# A minibinder against a YTH domain-containing protein

We begin with a helical minibinder of 67 residues, set against a YTH domain-containing protein from Actinomycetes. The target sequence may represent just one domain of that protein.

Target: MAARAARVIVVAHGRTAAVRAAAFPSPDDVLELPPAGDVVKGEGRAGPEERCLGTARWLGVAAVADPGLRDCDLGRWRGRAFAEVAAEEPEGVRAWLSDPGAVPHGGESVAGLIARMGEWLGGLPPGRSLAVTHPAVVRAMLVSALRLPDVAYWRVDVPPLGRVELSGFDGRWNLRLPQWGPLMGASRGSEGIFPDFSAISEGDFEG

Starting design: MKTEEEILDEEADAAVARAKEAAGGDPELERYIEEMGSNPNESTRERLIEIAKNPNAREVLKRIMPR

Co-folded model of the target and the binder:
């Protein structure tokens, strides 16, 4: 009998002061105003940092802190503006931007983060899981799940509250893209990325 | 009313223009500046915006630019 699939929805924490200031987050990085709208009710896990736990509370998620979802360890760069570090340690910043194995800050390499997230995914139970974490962790999780080269880490854009869904079976993971919203001319209203369609439309859309 | 993304795009465009002015016609550096300013990764665009405020932006960008 094959194991049941694992499914995980992963959300990056909301916007913080460090994000706005283009700074490496410190342990005390503070969530800005809560988002309006969507709530993801339920139970889940969150990175142990307050920005993750606070985001989980905004979303209505009863979250347990999970050390595996903690942010990348940025060592002595924590809390510093990127521009400041770039001016003072330009060769280190160059290495960090291009070499997944580099640890110019003395912390955790991008490659190390990717490996940690592979272990985290492998430990997920069957069924649904919900996780609130950091943009860096989501990027690393995607690279690991899809077995991409480590350098793909720098090609993933994760905005505040960015969401991904992964489904796993027998050690293989698929990225699930969001379902396309109702098409113009359909009878259903929508807040999707397309203009709202008339409620009186008689057409259906086909994929 | 502008979205946050539209505001970021406008700020990134202004930062590109300012940083290219400082680059003084160096074509490799100008290309790097354009890549940062149009990068789909929002944090990369935010970084250019902040670096462009530095009076030594040219030297910072030269030294962090990948070889």
């Amino acid at each position: 009998m094959a194991a049941r699939a694992a499914r995980v929805i992963v959300v990056a924490h909301g916007r913080t002061a460090a994000v706005r200031a283009a700074a490496f987050p410190s342990p005390d990085d503070v969530l800005e105003l809560p988002p309006a709208g969507d709530v993801v009710k339920g139970e889940g896990r969150a990175g142990p940092e307050e920005r993750c736990l606070g985001t989980a509370r905004w979303l209505g998620v009863a979250a347990v802190a999970d050390p595996g979802l903690r942010d990348c360890d940025l060592g002595r760069w924590r809390g510093r503006a990127f521009a400041e570090v770039a001016a003072e340690e330009p060769e280190g910043v160059r290495a960090w931007l291009s070499d997944p194995g580099a640890v110019p800050h003395g912390g955790e390499s991008v490659a190390g983060l990717i490996a940690r997230m592979g272990e985290w995914l492998g430990g997920l139970p069957p069924g649904r899981s919900l996780a609130v974490t950091h943009p860096a962790v989501v990027r690393a999780m995607l690279v690991s799940a899809l077995r991409l080269p480590d350098v793909a880490y720098w090609r993933v854009d994760v905005p505040p509250l960015g969401r991904v869904e992964l489904s796993g079976f027998d050690g293989r993971w698929n990225l699930r893209l969001p379902q396309w919203g109702p098409l113009m001319g359909a009878s259903r209203g929508s807040e999707g990325i397309f203009p709202d369609f008339s409620a009186i439309s008689e057409g259906d859309f086909e994929g | 009313m502008k979205t946050e993304e539209e505001i970021l795009d406008e700020e990134a465009d202004a930062a590109v223009a300012r940083a290219k002015e400082a680059a003084g016609g160096d074509p490799e550096l100008e290309r790097y500046i354009e890549e940062m300013g149009s990068n789909p990764n929002e944090s990369t665009r935010e970084r250019l915006i902040e670096i462009a405020k530095n009076p030594n932006a040219r030297e910072v960008l030269k030294r962090i630019m990948p070889r």

Every structure here is computed, and every verdict on binding is a prediction from the modelled interface rather than a measurement.

The binder sits with helices 3 and 4 against a helical patch of the target. From helix 3, Arg47 leans on the target's Phe82, and Ile51 on Phe82 and Ala83. From helix 4, Val60 covers the target's Ala86 and Ala87, Arg63 meets Pro90 and Arg94, and Ile64 nestles among Phe82, Ala86, Pro90 and Val93. Near the binder's ends, Glu4 forms a salt bridge with the target's Arg15, and Arg67 lies against Arg94.

Each design is made from, and compared with, the best one so far, which we call the parent.

## The patch around the target's Phe82

Our first design, Arg47Val/Ile51Val/Ile64Ala, behaves in the prediction as a compromised binder. All three original side chains touch the target's Phe82, and all three replacements are smaller. The variant cannot be placed reliably, so lost cover for that aromatic ring is only an inference, and we cannot single out one substitution.

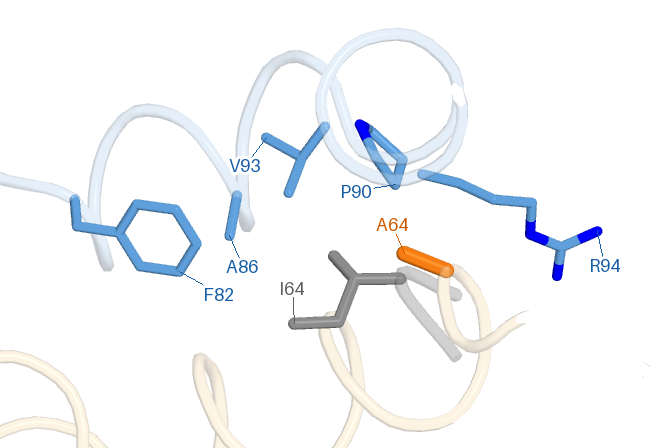
Ile64Ala near the target's Phe82, Pro90 and Val93, with the old side chain gray, the new one orange and target residues blue. These views use one predicted model apiece and draw its polar contacts as dashes; some don't hold up in repeat predictions, and the text doesn't count them.

It seems that Ile64Arg, as modelled, binds the target less strongly than the parent. Again there is no dependable pose. Isoleucine has nonpolar neighbours here, and a charged group would probably give up water without finding a partner. We keep the starting design.

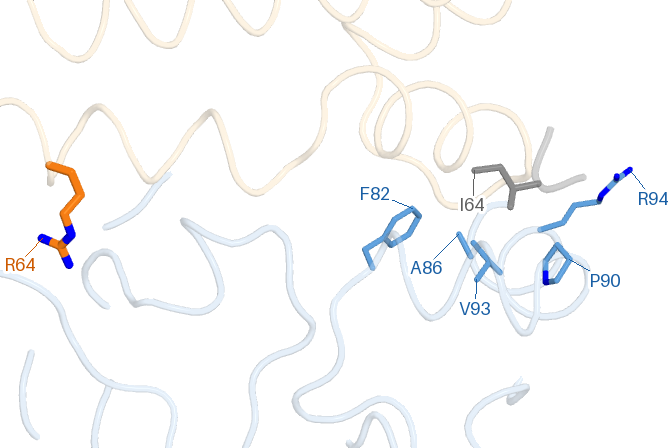
Ile64Arg laid onto the parent's pose, beside the target's Phe82, Ala86, Pro90 and Val93.

## The start of helix 3

With Glu4Pro/Glu42Arg/Glu46Arg, predicted affinity increases greatly, and the pose shifts. Pro4 gives up the salt bridge to the target's Arg15 and has no lasting contact. Where Glu42 only grazed the target's Pro160, Arg42 lies against Asp157, making a salt bridge and a backbone hydrogen bond. Arg46 brushes the target's Arg20 and Ala22, as the glutamate did, and now Val19 too. The new charge pair is a tempting explanation, but this comparison cannot separate the substitutions. All three go forward in the new parent.

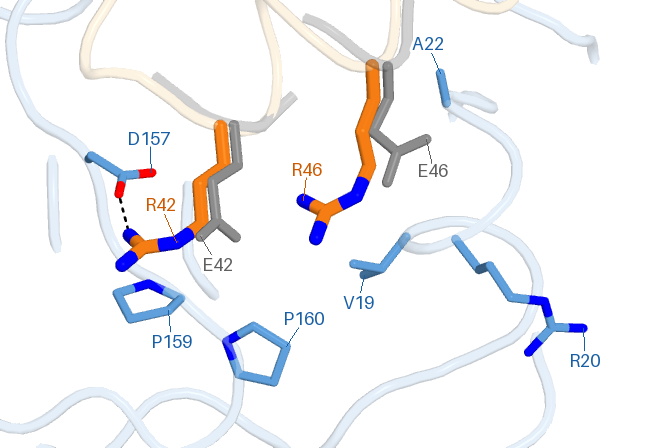
Glu42Arg and Glu46Arg with the target's Val19, Arg20, Ala22, Asp157 and Pro160.

## Arginines beside the helical patch

Arg67Trp comes out as a severely compromised binder in the model. The binder's terminal arginine sits near the target's Arg94, so we might expect that removing its charge would help. Instead, tryptophan finds no stable partner and the binder adopts another pose. The contacts do not explain why.

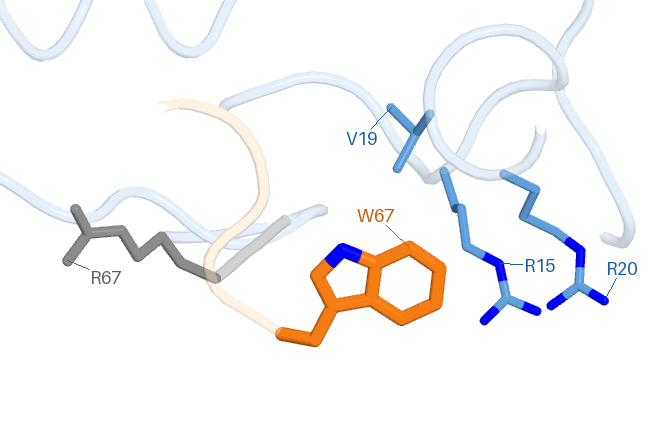
Arg67Trp, with the parent laid onto the new pose, near the target's Arg15, Val19 and Arg20.

Arg47Leu is predicted to bind far less strongly than the parent. In the parent, Arg47 rests against both Phe82 and Trp96 of the target, whereas Leu47 meets the target's Leu146 in a different binding arrangement. Arginine's long chain and flat, charged tip suit aromatic neighbours, and leucine plausibly cannot stand in for them.

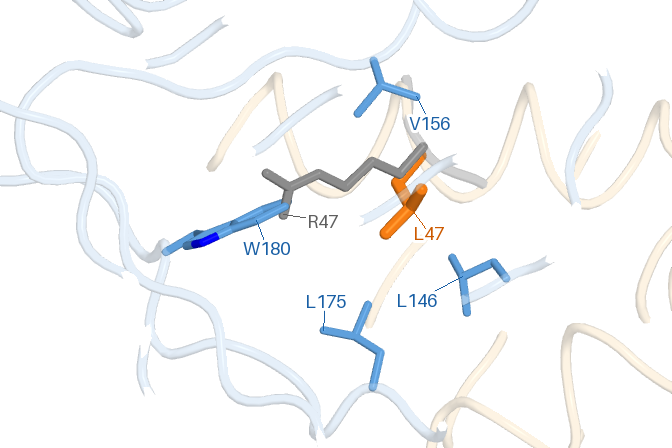
Arg47Leu, with the parent laid onto the new pose, near the target's Leu146, Val156, Leu175 and Trp180.

## Across helices 3 and 4

Following Arg42Tyr/Glu50Leu/Ile64Leu, computed affinity falls sharply, and no trustworthy pose emerges. Tyrosine cannot keep the salt bridge to the target's Asp157. Glu50 had only skimmed the target's Ala21, Ala22 and Ala83. Leu64 remains hydrophobic but branches differently from isoleucine, which could spoil the fit by the target's Phe82. Any of these may contribute.

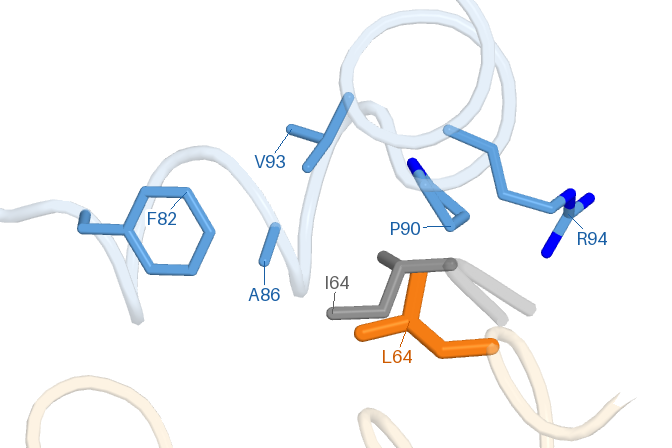
Ile64Leu among the target's Phe82, Ala86, Pro90 and Val93.

Arg42His/Glu50Tyr/Lys62Gln behaves as a much poorer binder in the prediction, with its placement unresolved. Histidine is shorter than arginine and mostly neutral, so it is an unlikely salt-bridge partner for the target's Asp157. Tyr50 adds bulk where glutamate lightly touched the target's alanines, and Gln62 replaces a lysine that hardly reached its Arg94. Lost charge pairing and crowding are both possible causes.

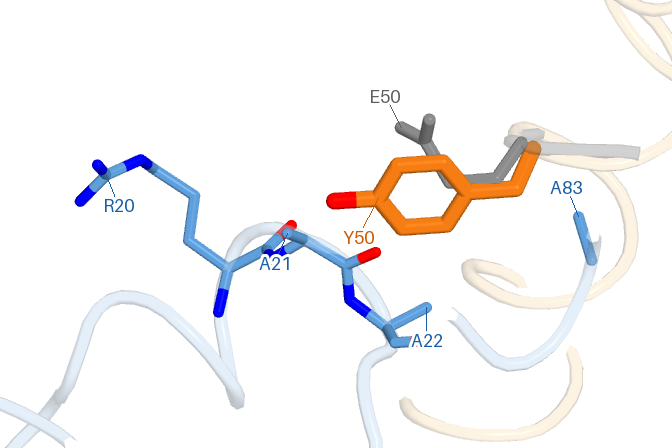
Glu50Tyr laid onto the parent's pose, beside the target's Arg20, Ala21, Ala22 and Ala83.

Asn41Trp/Ile64Met/Met65Gln appears, by computation, to bind far more weakly than the parent. The binder's Asn41 had hydrogen-bonded to the backbone of the target's Val156, Ile64 filled the nonpolar patch, and Met65 made a backbone hydrogen bond to the target's Arg94. Without a reliable pose, we can only suggest that tryptophan is too large for that polar contact, or that flexible methionine fits less well than isoleucine.

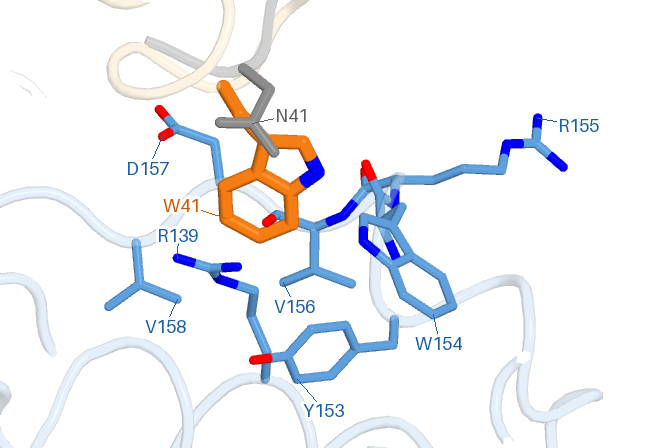
Asn41Trp laid onto the parent's pose, near the target's Arg139 and the stretch from Tyr153 to Val158.

Expected affinity after Met1Val/Arg63His/Ile64Tyr decreases steeply, and the model settles on no clear placement. Met1 had only a glancing contact with the target's Glu202. Arg63 has more to lose: it lies along the target's Pro90, pairs with Glu91 and makes a backbone hydrogen bond to Arg94. Histidine would probably forfeit that salt bridge, while Tyr64 may overfill isoleucine's site.

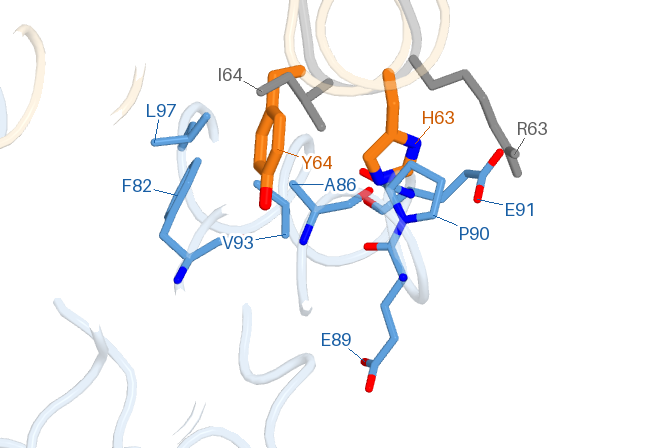
Arg63His and Ile64Tyr laid onto the parent's pose, with the target's Phe82, Pro90, Glu91 and Val93.

Arg46Glu/Val60Leu/Arg67His is modelled as a weaker binder. Glu46 still brushes the target's Val19 and Ala22, but no longer Arg20. Leu60 keeps the target's Ala87 and loses Ala86, while His67 rests on its Arg94 without the former like-charge pairing. Elsewhere, Arg47 loses the target's Trp96 and Ile51 loses Ala83, suggesting a generally looser fit. Our parent is still Glu4Pro/Glu42Arg/Glu46Arg.

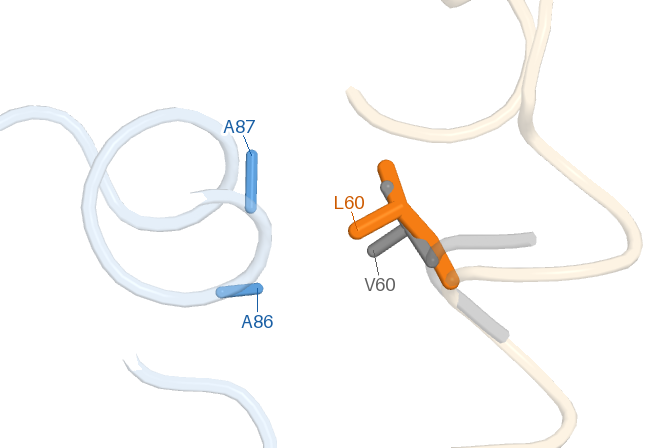
Val60Leu facing the target's Ala86 and Ala87.

## The target's Arg15 and Glu91

It seems from the model that Arg42Glu binds far more strongly than the parent. The restored glutamate trades arginine's contacts with the target's Asp157 for a salt bridge to Arg15 and a seat against Val19. Meanwhile, the binder's Asn41 gains a hydrogen bond to Asp157, and Arg46 settles against the target's Arg20, though close to the positive Arg15.

This single substitution shows that glutamate is favored in this background, however attractive the arginine's salt bridge looked. The design becomes the parent. It differs from the start only by Glu4Pro/Glu46Arg, so one or both of those must account for its predicted advantage over the start.

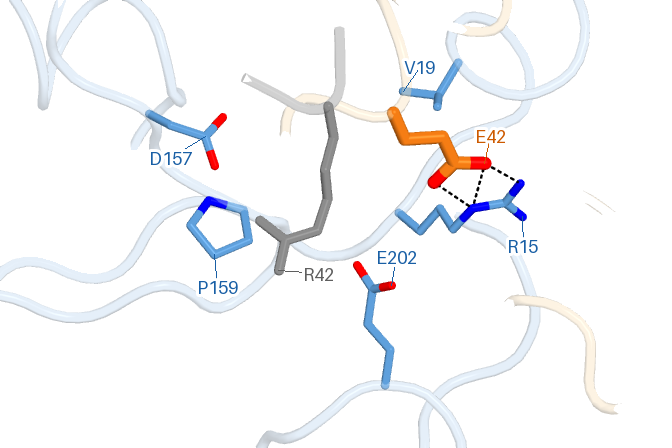
Arg42Glu with the target's Arg15, Val19 and Asp157.

With Ile51Met/Arg63Ser, predicted affinity drops a long way, leaving no convincing pose. Methionine replaces a compact, branched contact with the target's Phe82 and Ala83. Serine, short and neutral, cannot reproduce arginine's salt bridge to the target's Glu91 and offers less surface to Pro90. Either change could be responsible.

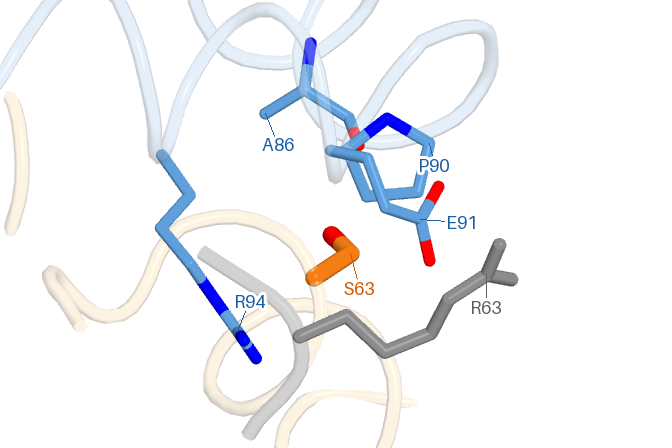
Arg63Ser laid onto the parent's pose, beside the target's Pro90, Glu91 and Arg94.

Glu42Val/Ser43Thr/Lys62Gly behaves as a heavily compromised binder in the calculation. Val42 loses the target's Arg15 and Val19, while Thr43 grazes Val19 just as serine did. Gly62 retains only a faint touch on the target's Arg94 in place of a backbone hydrogen bond. The binder's Asn41 now presses against the target's Asp157, and Arg46 is no longer close to Arg15, but these changes apparently cannot offset the lost polar contacts.

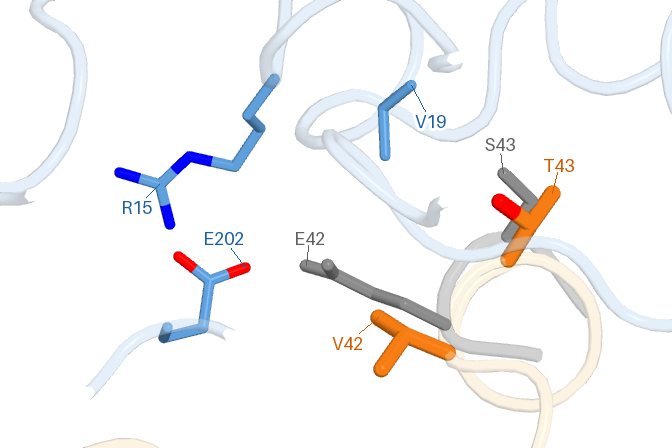
Glu42Val and Ser43Thr near the target's Arg15, Val19 and Glu202.

## The rim and centre of the nonpolar patch

Glu50Gly/Asn54Leu is expected to bind more strongly than the parent. Position 50 loses its light contact with the target's Ala22 and keeps that with Ala83. Leu54 just reaches the target's Ala83 and Ala87, where asparagine had no consistent contact, and the binder's Ile64 loses Ala86. Less charge and more hydrocarbon may suit this alanine-rich rim, though such faint contacts do not really explain the gain. Both substitutions go forward.

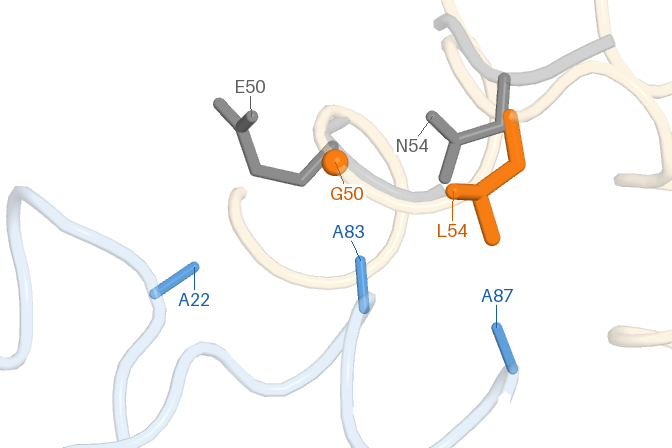
Glu50Gly and Asn54Leu with the target's Ala22, Ala83 and Ala87.

Following Arg46Val/Ile64Tyr, modelled affinity decreases greatly, and the binder's position is uncertain. Valine probably cannot reach the target's Arg20 as arginine did, and tyrosine brings a large ring and a hydroxyl to isoleucine's place among the target's Phe82, Pro90 and Val93. We cannot separate the two effects, and the parent stays.

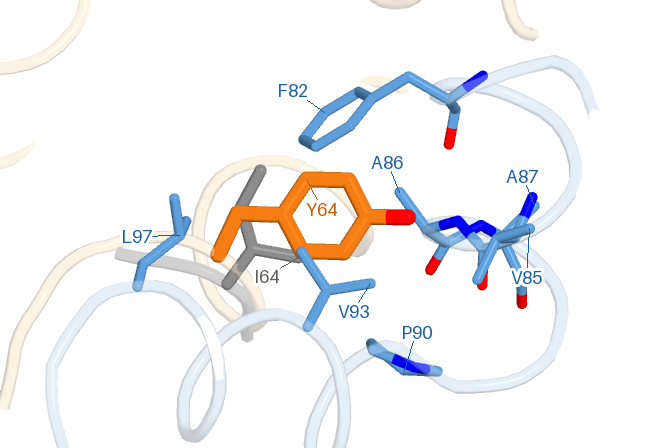
Ile64Tyr laid onto the parent's pose, among the target's Phe82, Ala86, Pro90 and Val93.

## The interface as a whole

The best design overall is Glu4Pro/Glu46Arg/Glu50Gly/Asn54Leu, predicted to bind far better than the start, with a confidently modelled interface.

Final design: MKTPEEILDEEADAAVARAKEAAGGDPELERYIEEMGSNPNESTRRRLIGIAKLPNAREVLKRIMPR

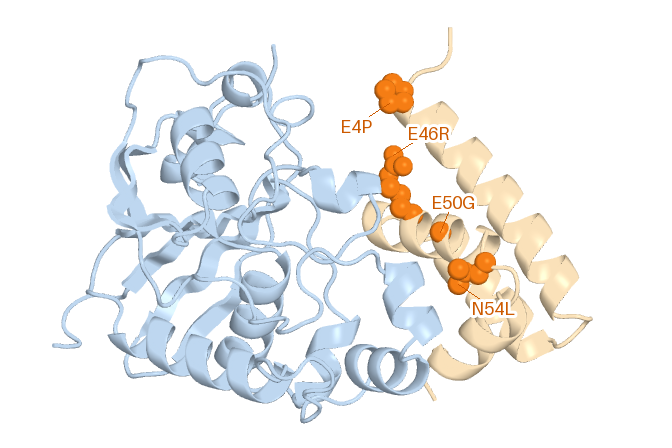
The final complex, with the target pale blue, the binder pale orange and side chains that differ from the start as orange spheres.

So what does this target want? At the centre, the predictions favor compact, branched hydrophobic side chains: binder Ile51 against Phe82 and Ala83, Val60 over Ala86 and Ala87, and Ile64 among Phe82, Pro90 and Val93. Every design replacing Ile64 fares worse, although only arginine is tested alone.

Around that centre, they favor long arginines, with binder Arg47 against Phe82 and Trp96 and Arg63 reaching Glu91. Near the start of helix 3, they favor an acidic residue at 42 for the target's Arg15, a small polar Asn41 for Asp157, and Arg46 alongside Arg20. On the rim, they prefer Gly50 and Leu54 as a pair. Of these surrounding positions, only 42 and 47 have the support of single substitutions.

Finally, the predictions argue against positive charge at binder position 64, leucine at 47 and tryptophan at 67, and against keeping a substitution merely because it makes a salt bridge.